# Shaping a minibinder for N-alpha-acetyltransferase 20

The target is N-alpha-acetyltransferase 20, a eukaryotic enzyme subunit that acetylates protein N-termini. The site spreads across several strands and their neighbouring loops, mixing aromatic and aliphatic side chains with accessible backbone groups and a few charges. All structures and binding outcomes here are computed predictions, not measurements.

Target sequence, possibly one domain of the protein: MQYLAHWPEYFQIAESPQGHVMGYIMGKAEGNSDNWHGHVTALSVAPEYRKLGLAAKLMNTLEEVSERKRCFFVDLFVRVSNQVAVDIYRKLGYTIYRVVLEYYAGEKDEDAYDMRKALSRDVDGKSVIPLQHPVRPEDLE

Starting binder, 88 residues: DEELSPEEKAELQRRGEAFARYLENSREIHYGGFPPPGFTFSETAYVTAAAVAVAEEGVESLSREQQRFALRMLRKLAASPEYAKHFR

Predicted structure:
């Protein structure tokens, strides 16, 4: 299926030459002052196209949009148990900034990693210096 | 035949906004935390894109074919017990 309409700049779909969706990314810009940042809401790559190169391309697109908007960093939340996703994000230059306690509800609640990557506007990397203490979800800004 | 009625466009606007809000508030959408049961990967990607476009830019940002597709998919989501409260 041919892509005929533009999507909002924080949304990108990657299609194969045959018109099959290979992956997509959804994000937004949020925050105030030095907390102005890009956020990855969803990143998904179809199983038959799962190679590190596509996830990197989709994330890079979101990071470029965030650079144009003068964001200081990009962040995301991921389950501490989701080591596959954590490893992918680390390879893409994300680091664990803090732990968010009981961010995911369930039979047993589960913590999230708040992972961040500094952008060029954060010249000293201050946005990604890890915090020592976990936070609770209600204390997220 | 192909263009949604004004009532259907209003429904598309409402449902698209509701799904976009659901996605914004969801904490599980990384590497297969989504798609909904009964949806293909492509359908999931396009209904998501359409919902975001509707919420940010309005129904008229979509082609007529995309509008018909998106309304059909969002109605299917509303019929799912798992997601019904977000799409009434």
């Amino acid at each position: 299926m041919q892509y005929l309409a533009h999507w909002p700049e924080y949304f990108q779909i990657a299609e194969s030459p045959q018109g099959h969706v290979m992956g997509y990314i959804m994000g937004k810009a949020e925050g105030n002052s030095d907390n102005w940042h890009g956020h990855v809401t969803a990143l998904s790559v179809a199983p038959e196209y799962r190679k590190l190169g596509l996830a990197a391309k989709l994330m890079n697109t979101l990071e470029e949009v965030s650079e144009r908007k003068r964001c200081f960093f990009v962040d995301l939340f991921v389950r501490v148990s989701n080591q596959v996703a954590v490893d992918i994000y680390r390879k893409l230059g994300y680091t664990i900034y803090r732990v968010v306690l009981e961010y995911y509800a369930g039979e047993k609640d589960e913590d999230a990693y708040d992972m961040r990557k500094a952008l060029s506007r954060d010249v000293d990397g201050k946005s990604v210096i890890p915090l020592q203490h976990p936070v609770r979800p209600e204390d997220l800004e | 035949d192909e263009e949604l009625s004004p009532e259907e466009k209003a429904e598309l606007q409402r449902r698209g906004e509701a799904f976009a809000r659901y996605l914004e508030n969801s904490r599980e959408i990384h590497y297969g935390g989504f798609p909904p049961p009964g949806f293909t990967f492509s359908e999931t990607a396009y209904v998501t894109a359409a919902a975001v476009a509707v919420a940010e830019e309005g129904v008229e940002s979509l082609s007529r074919e995309q509008q018909r597709f998106a309304l059909r998919m969002l109605r299917k989501l509303a019929a799912s017990p798992e997601y019904a409260k977000h799409f009434r």

The binder meets the site with the end of helix 1 (L23 and E24), the following loop (R27 to Y31) and one face of helix 2 (F41 to E56). Each design edits the incumbent, the best binder so far, and is compared with it. Residues belong to the binder unless identified as the target's.

## 1. L23F+E28D

Carrying L23F+E28D, the binder is predicted to bind worse than the incumbent. In helix 1, F23 keeps leucine's contact with target M26 and adds target T41 and A42. In the loop, D28 loses glutamate's salt bridge to target R79 and its contact with target Y104. Aspartate has the same charge but may be too short, although either edit could be responsible. The starting binder stays.

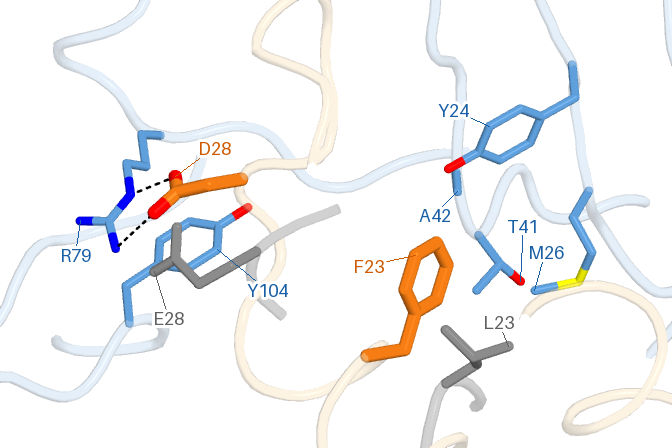
L23F+E28D near target M26, T41, A42, R79 and Y104, with old side chains gray, new ones orange and target residues blue. Throughout, dashed lines are the polar contacts of just the one model drawn; the discussion ignores those that don't recur across predictions.

## 2. Y46N+E56F

According to the structural model, Y46N+E56F greatly decreases predicted binding. In helix 2, Y46 lies against target W7, I13 and V21 and hydrogen-bonds to target E15, whereas N46 only grazes target V21. F56 keeps target P8 and adds target W7, which apparently cannot make up for the missing tyrosine. Both edits are dropped.

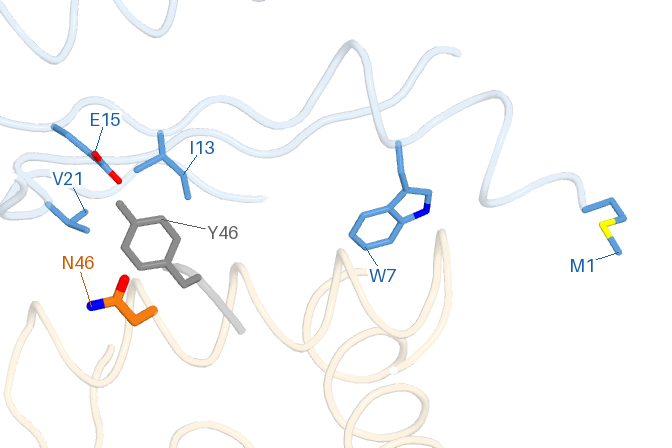
Y46N with target W7, I13, E15 and V21.

## 3. I29T+T48M

Bearing I29T+T48M, the binder is expected to bind more strongly. Loop residue T29 keeps the contact with target A42 and gains hydrogen bonds to the backbone of target T41 and L43, while H30 engages target V40. In helix 2, M48 extends threonine's contact with target F11 to target Y24. Flexible, nonpolar methionine suits aromatic surfaces, but the gain could come from either edit. Both enter the incumbent.

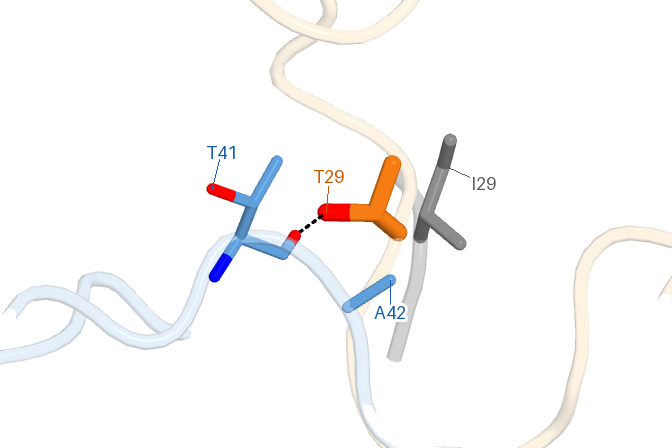
I29T beside target T41 and A42.

## 4. S42D

The S42D variant, modelled in complex with the target, is seemingly a stronger binder. Near the start of helix 2, serine simply rests against target V21. Aspartate also hydrogen-bonds to that residue's backbone, a natural role for a carboxylate. This bond plausibly explains the gain, even though T29 loses its bond to target T41 and H30 leaves target V40. S42D is carried forward.

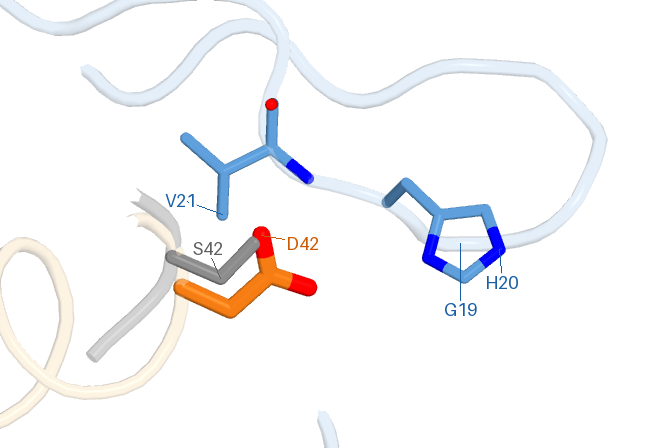
S42D with target G19, H20 and V21.

## 5. R15L+E65R

As far as predicted binding goes, R15L+E65R is beneficial. Neither position 15 in helix 1 nor position 65 in helix 3 has a lasting contact with the target, before or after, so the contacts do not explain the result. Both edits join the incumbent.

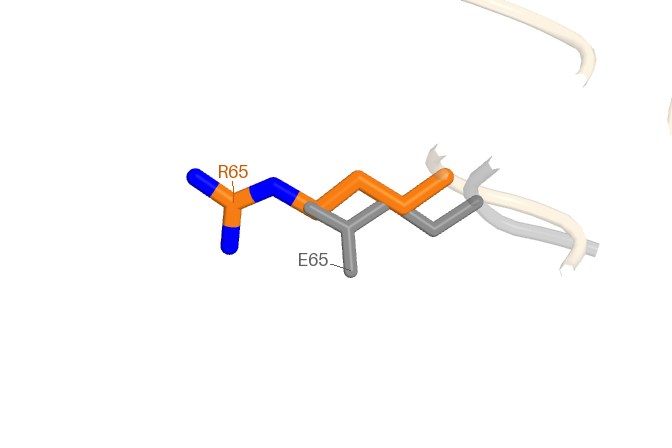
E65R, with no target residue near enough to draw.

## 6. A45T+A53L

The A45T+A53L variant's computed affinity sinks far below the incumbent's. Both helix 2 positions gain neighbours: T45 adds target I13 to target V21 and Y24, and L53 adds target L4 to target P8. However, V52 loses target M26. Larger side chains may keep the helix from seating closely, though the pair does not reveal which matters. Both alanines stay.

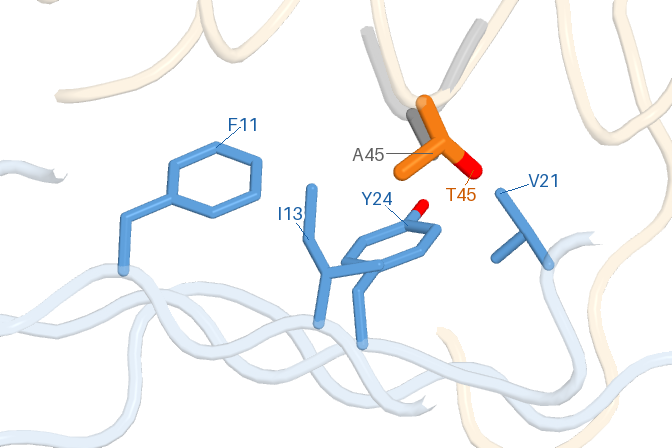
A45T among target F11, I13, V21 and Y24.

## 7. E28K

Carrying E28K, the binder is predicted to bind worse than the incumbent. The loop loses its salt bridge to target R79 and its contact with target Y104, and lysine merely brushes target T41 and A42. This single edit suggests that a negative charge facing the arginine is useful. E28 is retained.

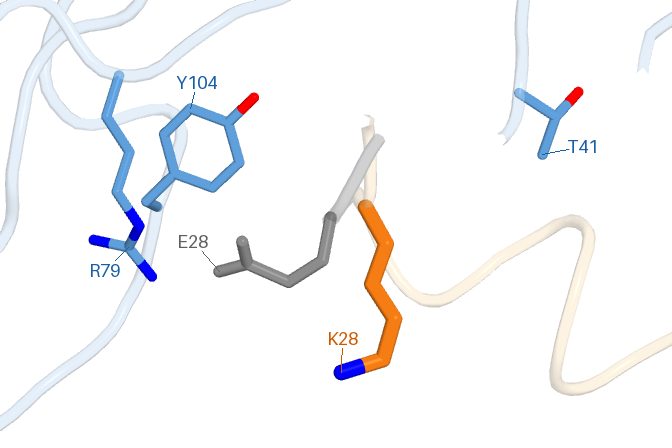
E28K with target T41, R79 and Y104.

## 8. A53P+Q66Y

According to the structural model, A53P+Q66Y sharply decreases predicted binding. P53 loses alanine's contact with target P8, and neighbouring V52 loses target F11 and M26. In helix 3, Y66 gives up a faint contact with target W7. Proline lacks the amide hydrogen that helices rely on, so distortion of helix 2 is a plausible cause. Neither edit is kept.

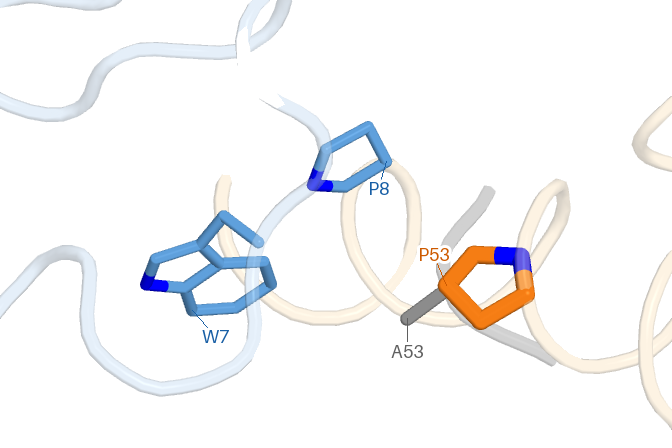
A53P beside target W7 and P8.

## 9. F41L+D42L

Bearing F41L+D42L, the binder is expected to bind far less strongly. In the incumbent, F41 spreads over target V21, G23, Y24, S44, V45 and A46, while D42 bonds to the target backbone. Leucine offers neither a broad ring nor a side-chain hydrogen bond acceptor. The variant cannot be placed reliably on the target, so its contacts are unknown. The incumbent stands.

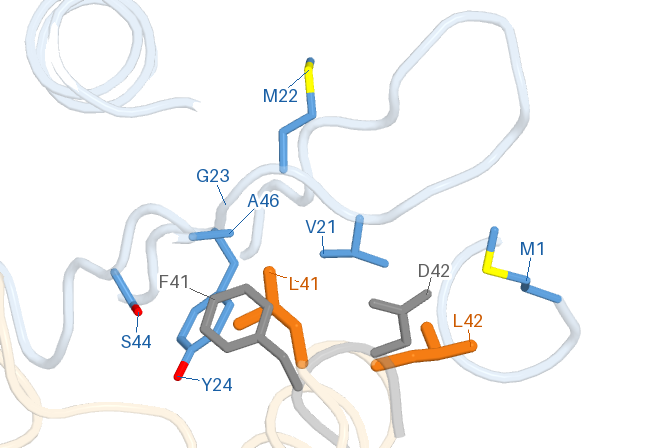
F41L+D42L with target V21, G23, Y24, S44 and A46.

## 10. R27A+M48F

Modelled in complex with the target, R27A+M48F is seemingly a weaker binder. In the loop, A27 still touches target Y103 and Y104 but loses arginine's hydrogen bond to the backbone of target Y103. F48 meets target F11 and Y24, as methionine does. The lost bond is a possible cause, as is a poorer fit of the rigid ring. Both edits are discarded.

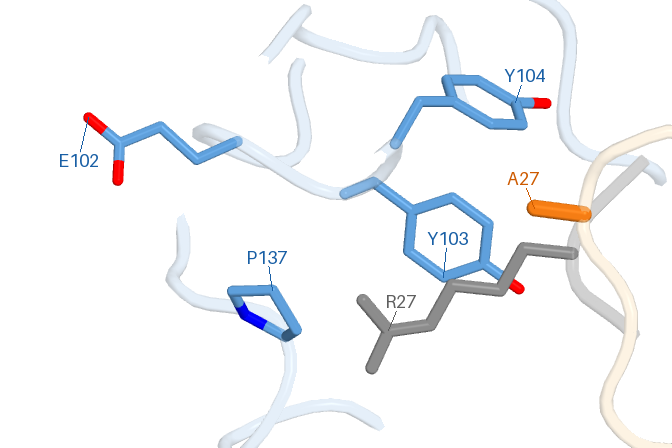
R27A near target E102, Y103, Y104 and P137.

## 11. T44F+L62M

As far as predicted binding goes, T44F+L62M is detrimental. Before and after, position 44 in helix 2 only skims target Y24, and loop position 62 only skims target W7. T29 gains a contact with target T41, but nothing here accounts for the decline. The incumbent is unchanged.

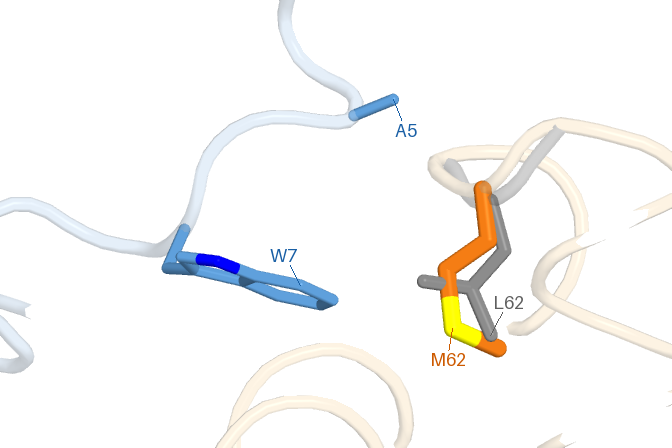
L62M beside target A5 and W7.

## 12. L23Y+A50L

The L23Y+A50L variant's computed affinity falls far below the incumbent's. Y23 keeps target M26 and adds target A42. In helix 2, A50 hardly reaches target W7, whereas L50 presses against target L4 and W7. The binder shifts on the target, and V52 loses target F11, suggesting that the added bulk displaces the interface. Neither edit is carried forward.

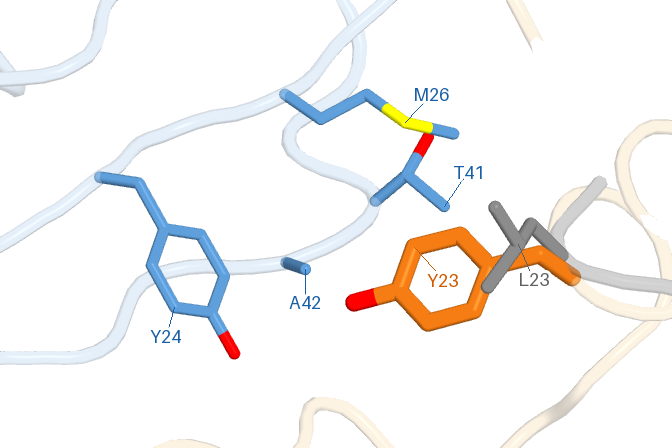
L23Y with target Y24, M26, T41 and A42.

## 13. A49I+A50K

Carrying A49I+A50K, the binder is predicted to bind far worse than the incumbent. In helix 2, A49 nestles against target W7 and F11, with A50 at the fringe of the same tryptophan. Branched isoleucine and long, charged lysine may fit poorly beside these rings, but the variant's placement is too uncertain to show its contacts. The alanines remain.

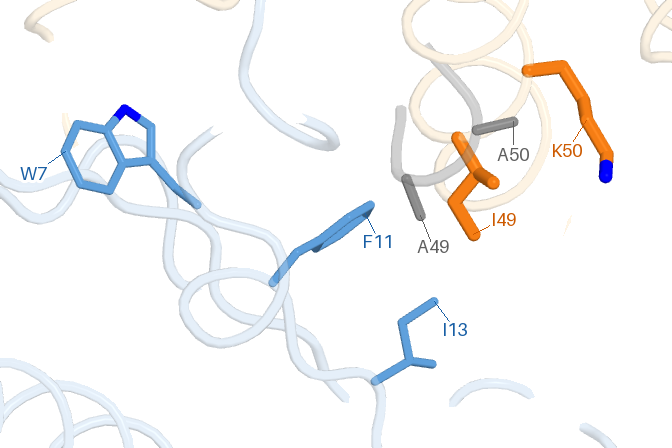
A49I+A50K near target W7, F11 and I13.

## 14. T29L

According to the structural model, T29L leaves predicted binding about the same. The loop position loses hydrogen bonds to the backbone of target L43 and F77, keeps target A42 and adds target T41. Nonpolar contact may compensate for the lost bonds, so threonine does not appear essential. With no clear gain, T29 stays.

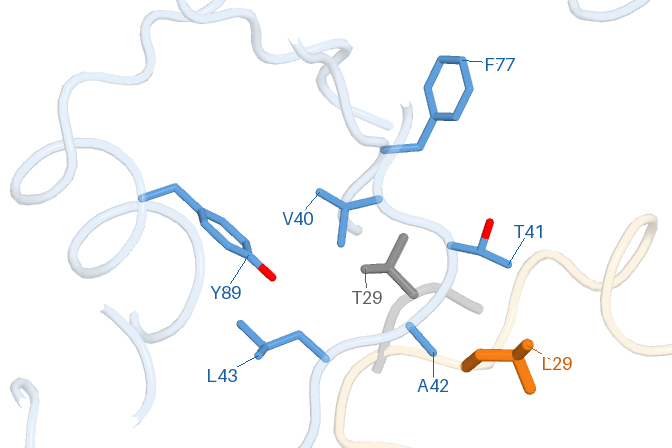
T29L among target T41, A42, L43 and F77.

## 15. L23F

Bearing the L23F substitution, the binder is expected to bind much less strongly. Both side chains touch target M26, and H30 and Y31 even gain contacts, with target V40 and L43 respectively. The contacts therefore leave the loss unexplained. Still, designs 1 and 12 also put a ring here and fare worse, suggesting that leucine's shape fits better and that E28D need not explain design 1. L23 is retained.

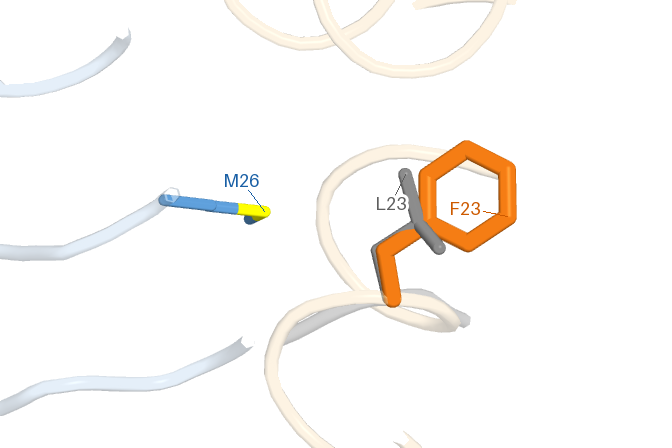
L23F beside target M26.

## 16. A53R

The A53R variant, modelled in complex with the target, is seemingly a far weaker binder. Arginine loses alanine's contact with target P8 and finds no stable replacement. The losses spread along helix 2, as Y46 and A49 leave target W7 and V52 leaves target P8. A small residue here probably lets that whole stretch lie close to the target. A53 stays.

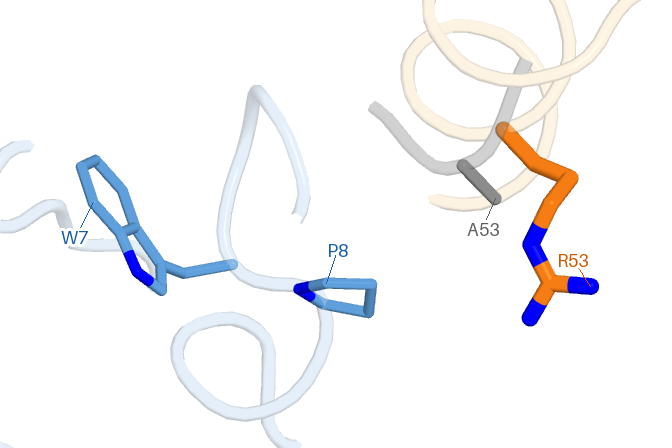
A53R with target W7 and P8.

## 17. E24R+Y46R

As far as predicted binding goes, E24R+Y46R is strongly detrimental. In helix 1, E24R replaces a salt bridge to target K28 with a glancing contact between like charges. R46 forms a salt bridge with target E15, bonds to the backbone of target G19 and keeps target V21, but loses target W7 and I13. The new polar contacts apparently cannot offset the combined losses. Both edits are dropped.

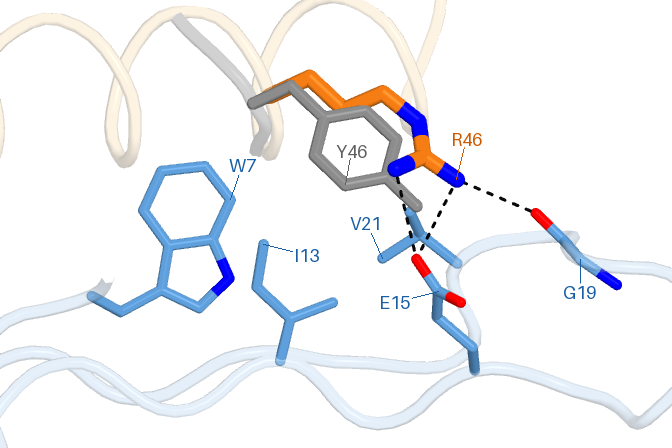
Y46R among target W7, I13, E15, G19 and V21.

## 18. R27F+A53I

The R27F+A53I variant's computed affinity drops far below the incumbent's. F27 touches target A42 in place of target Y103 and Y104, and arginine's hydrogen bond is gone. I53 keeps target P8 and adds target W7. Lost loop contacts and crowding at position 53 are both plausible causes, given the earlier designs. Neither edit is kept.

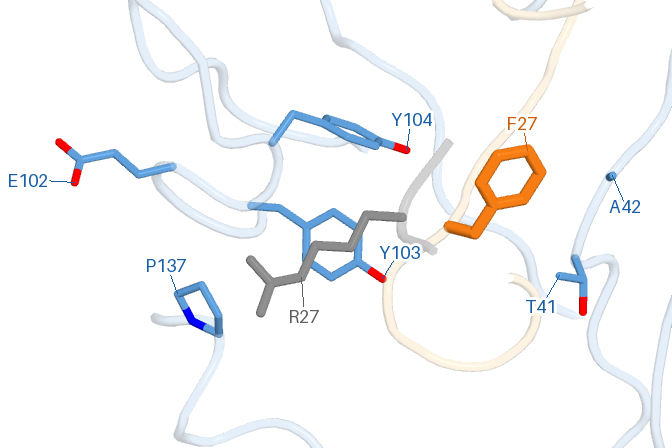
R27F with target T41, A42, Y103 and Y104.

## What this target wants from a binder

The best binder overall is design 5, which carries R15L+I29T+S42D+T48M+E65R. It is predicted to bind far better than the start, and its interface is modelled with confidence.

Final sequence: DEELSPEEKAELQRLGEAFARYLENSRETHYGGFPPPGFTFDETAYVMAAAVAVAEEGVESLSRRQQRFALRMLRKLAASPEYAKHFR

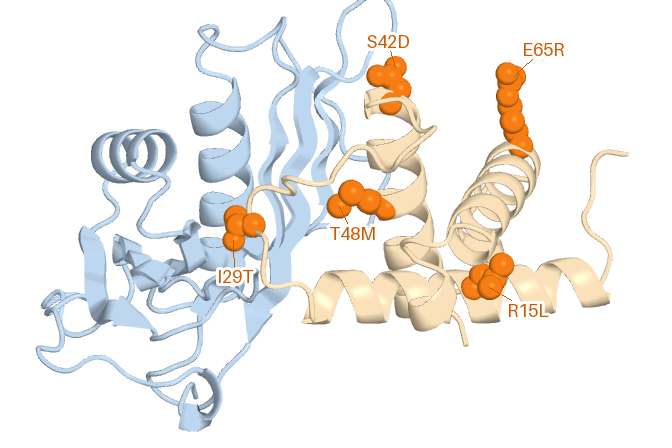
The final complex, with the target pale blue, the binder pale orange and the side chains changed by R15L+I29T+S42D+T48M+E65R as orange spheres.

On helix 2, the predictions favor aromatic residues at 41 and 46, with Y46 both covering nonpolar surface and bonding to target E15. Aspartate at 42, bonding to the backbone of target V21, is the only improvement isolated by a single edit. Nonpolar M48 and V52 cover the area around target F11. Alanine is favored at 53 and probably at 45, 49 and 50, although those three are changed only in paired edits.

In helix 1 and the loop, the predictions favor leucine at 23 against target M26, glutamates at 24 and 28 facing target K28 and R79, and arginine at 27 reaching the backbone of target Y103. Position 29 accepts threonine or leucine. H30 bonds to target Y89 but is untested, and R15L+E65R helps for reasons the contacts do not show.

The predictions disfavor rings at 23, reversed charges at the salt bridges, removal of the helix 2 aromatics and bulk in place of its alanines. Several designs gain contacts yet lose predicted affinity, so a new contact has to be weighed against its effect on the rest of the interface.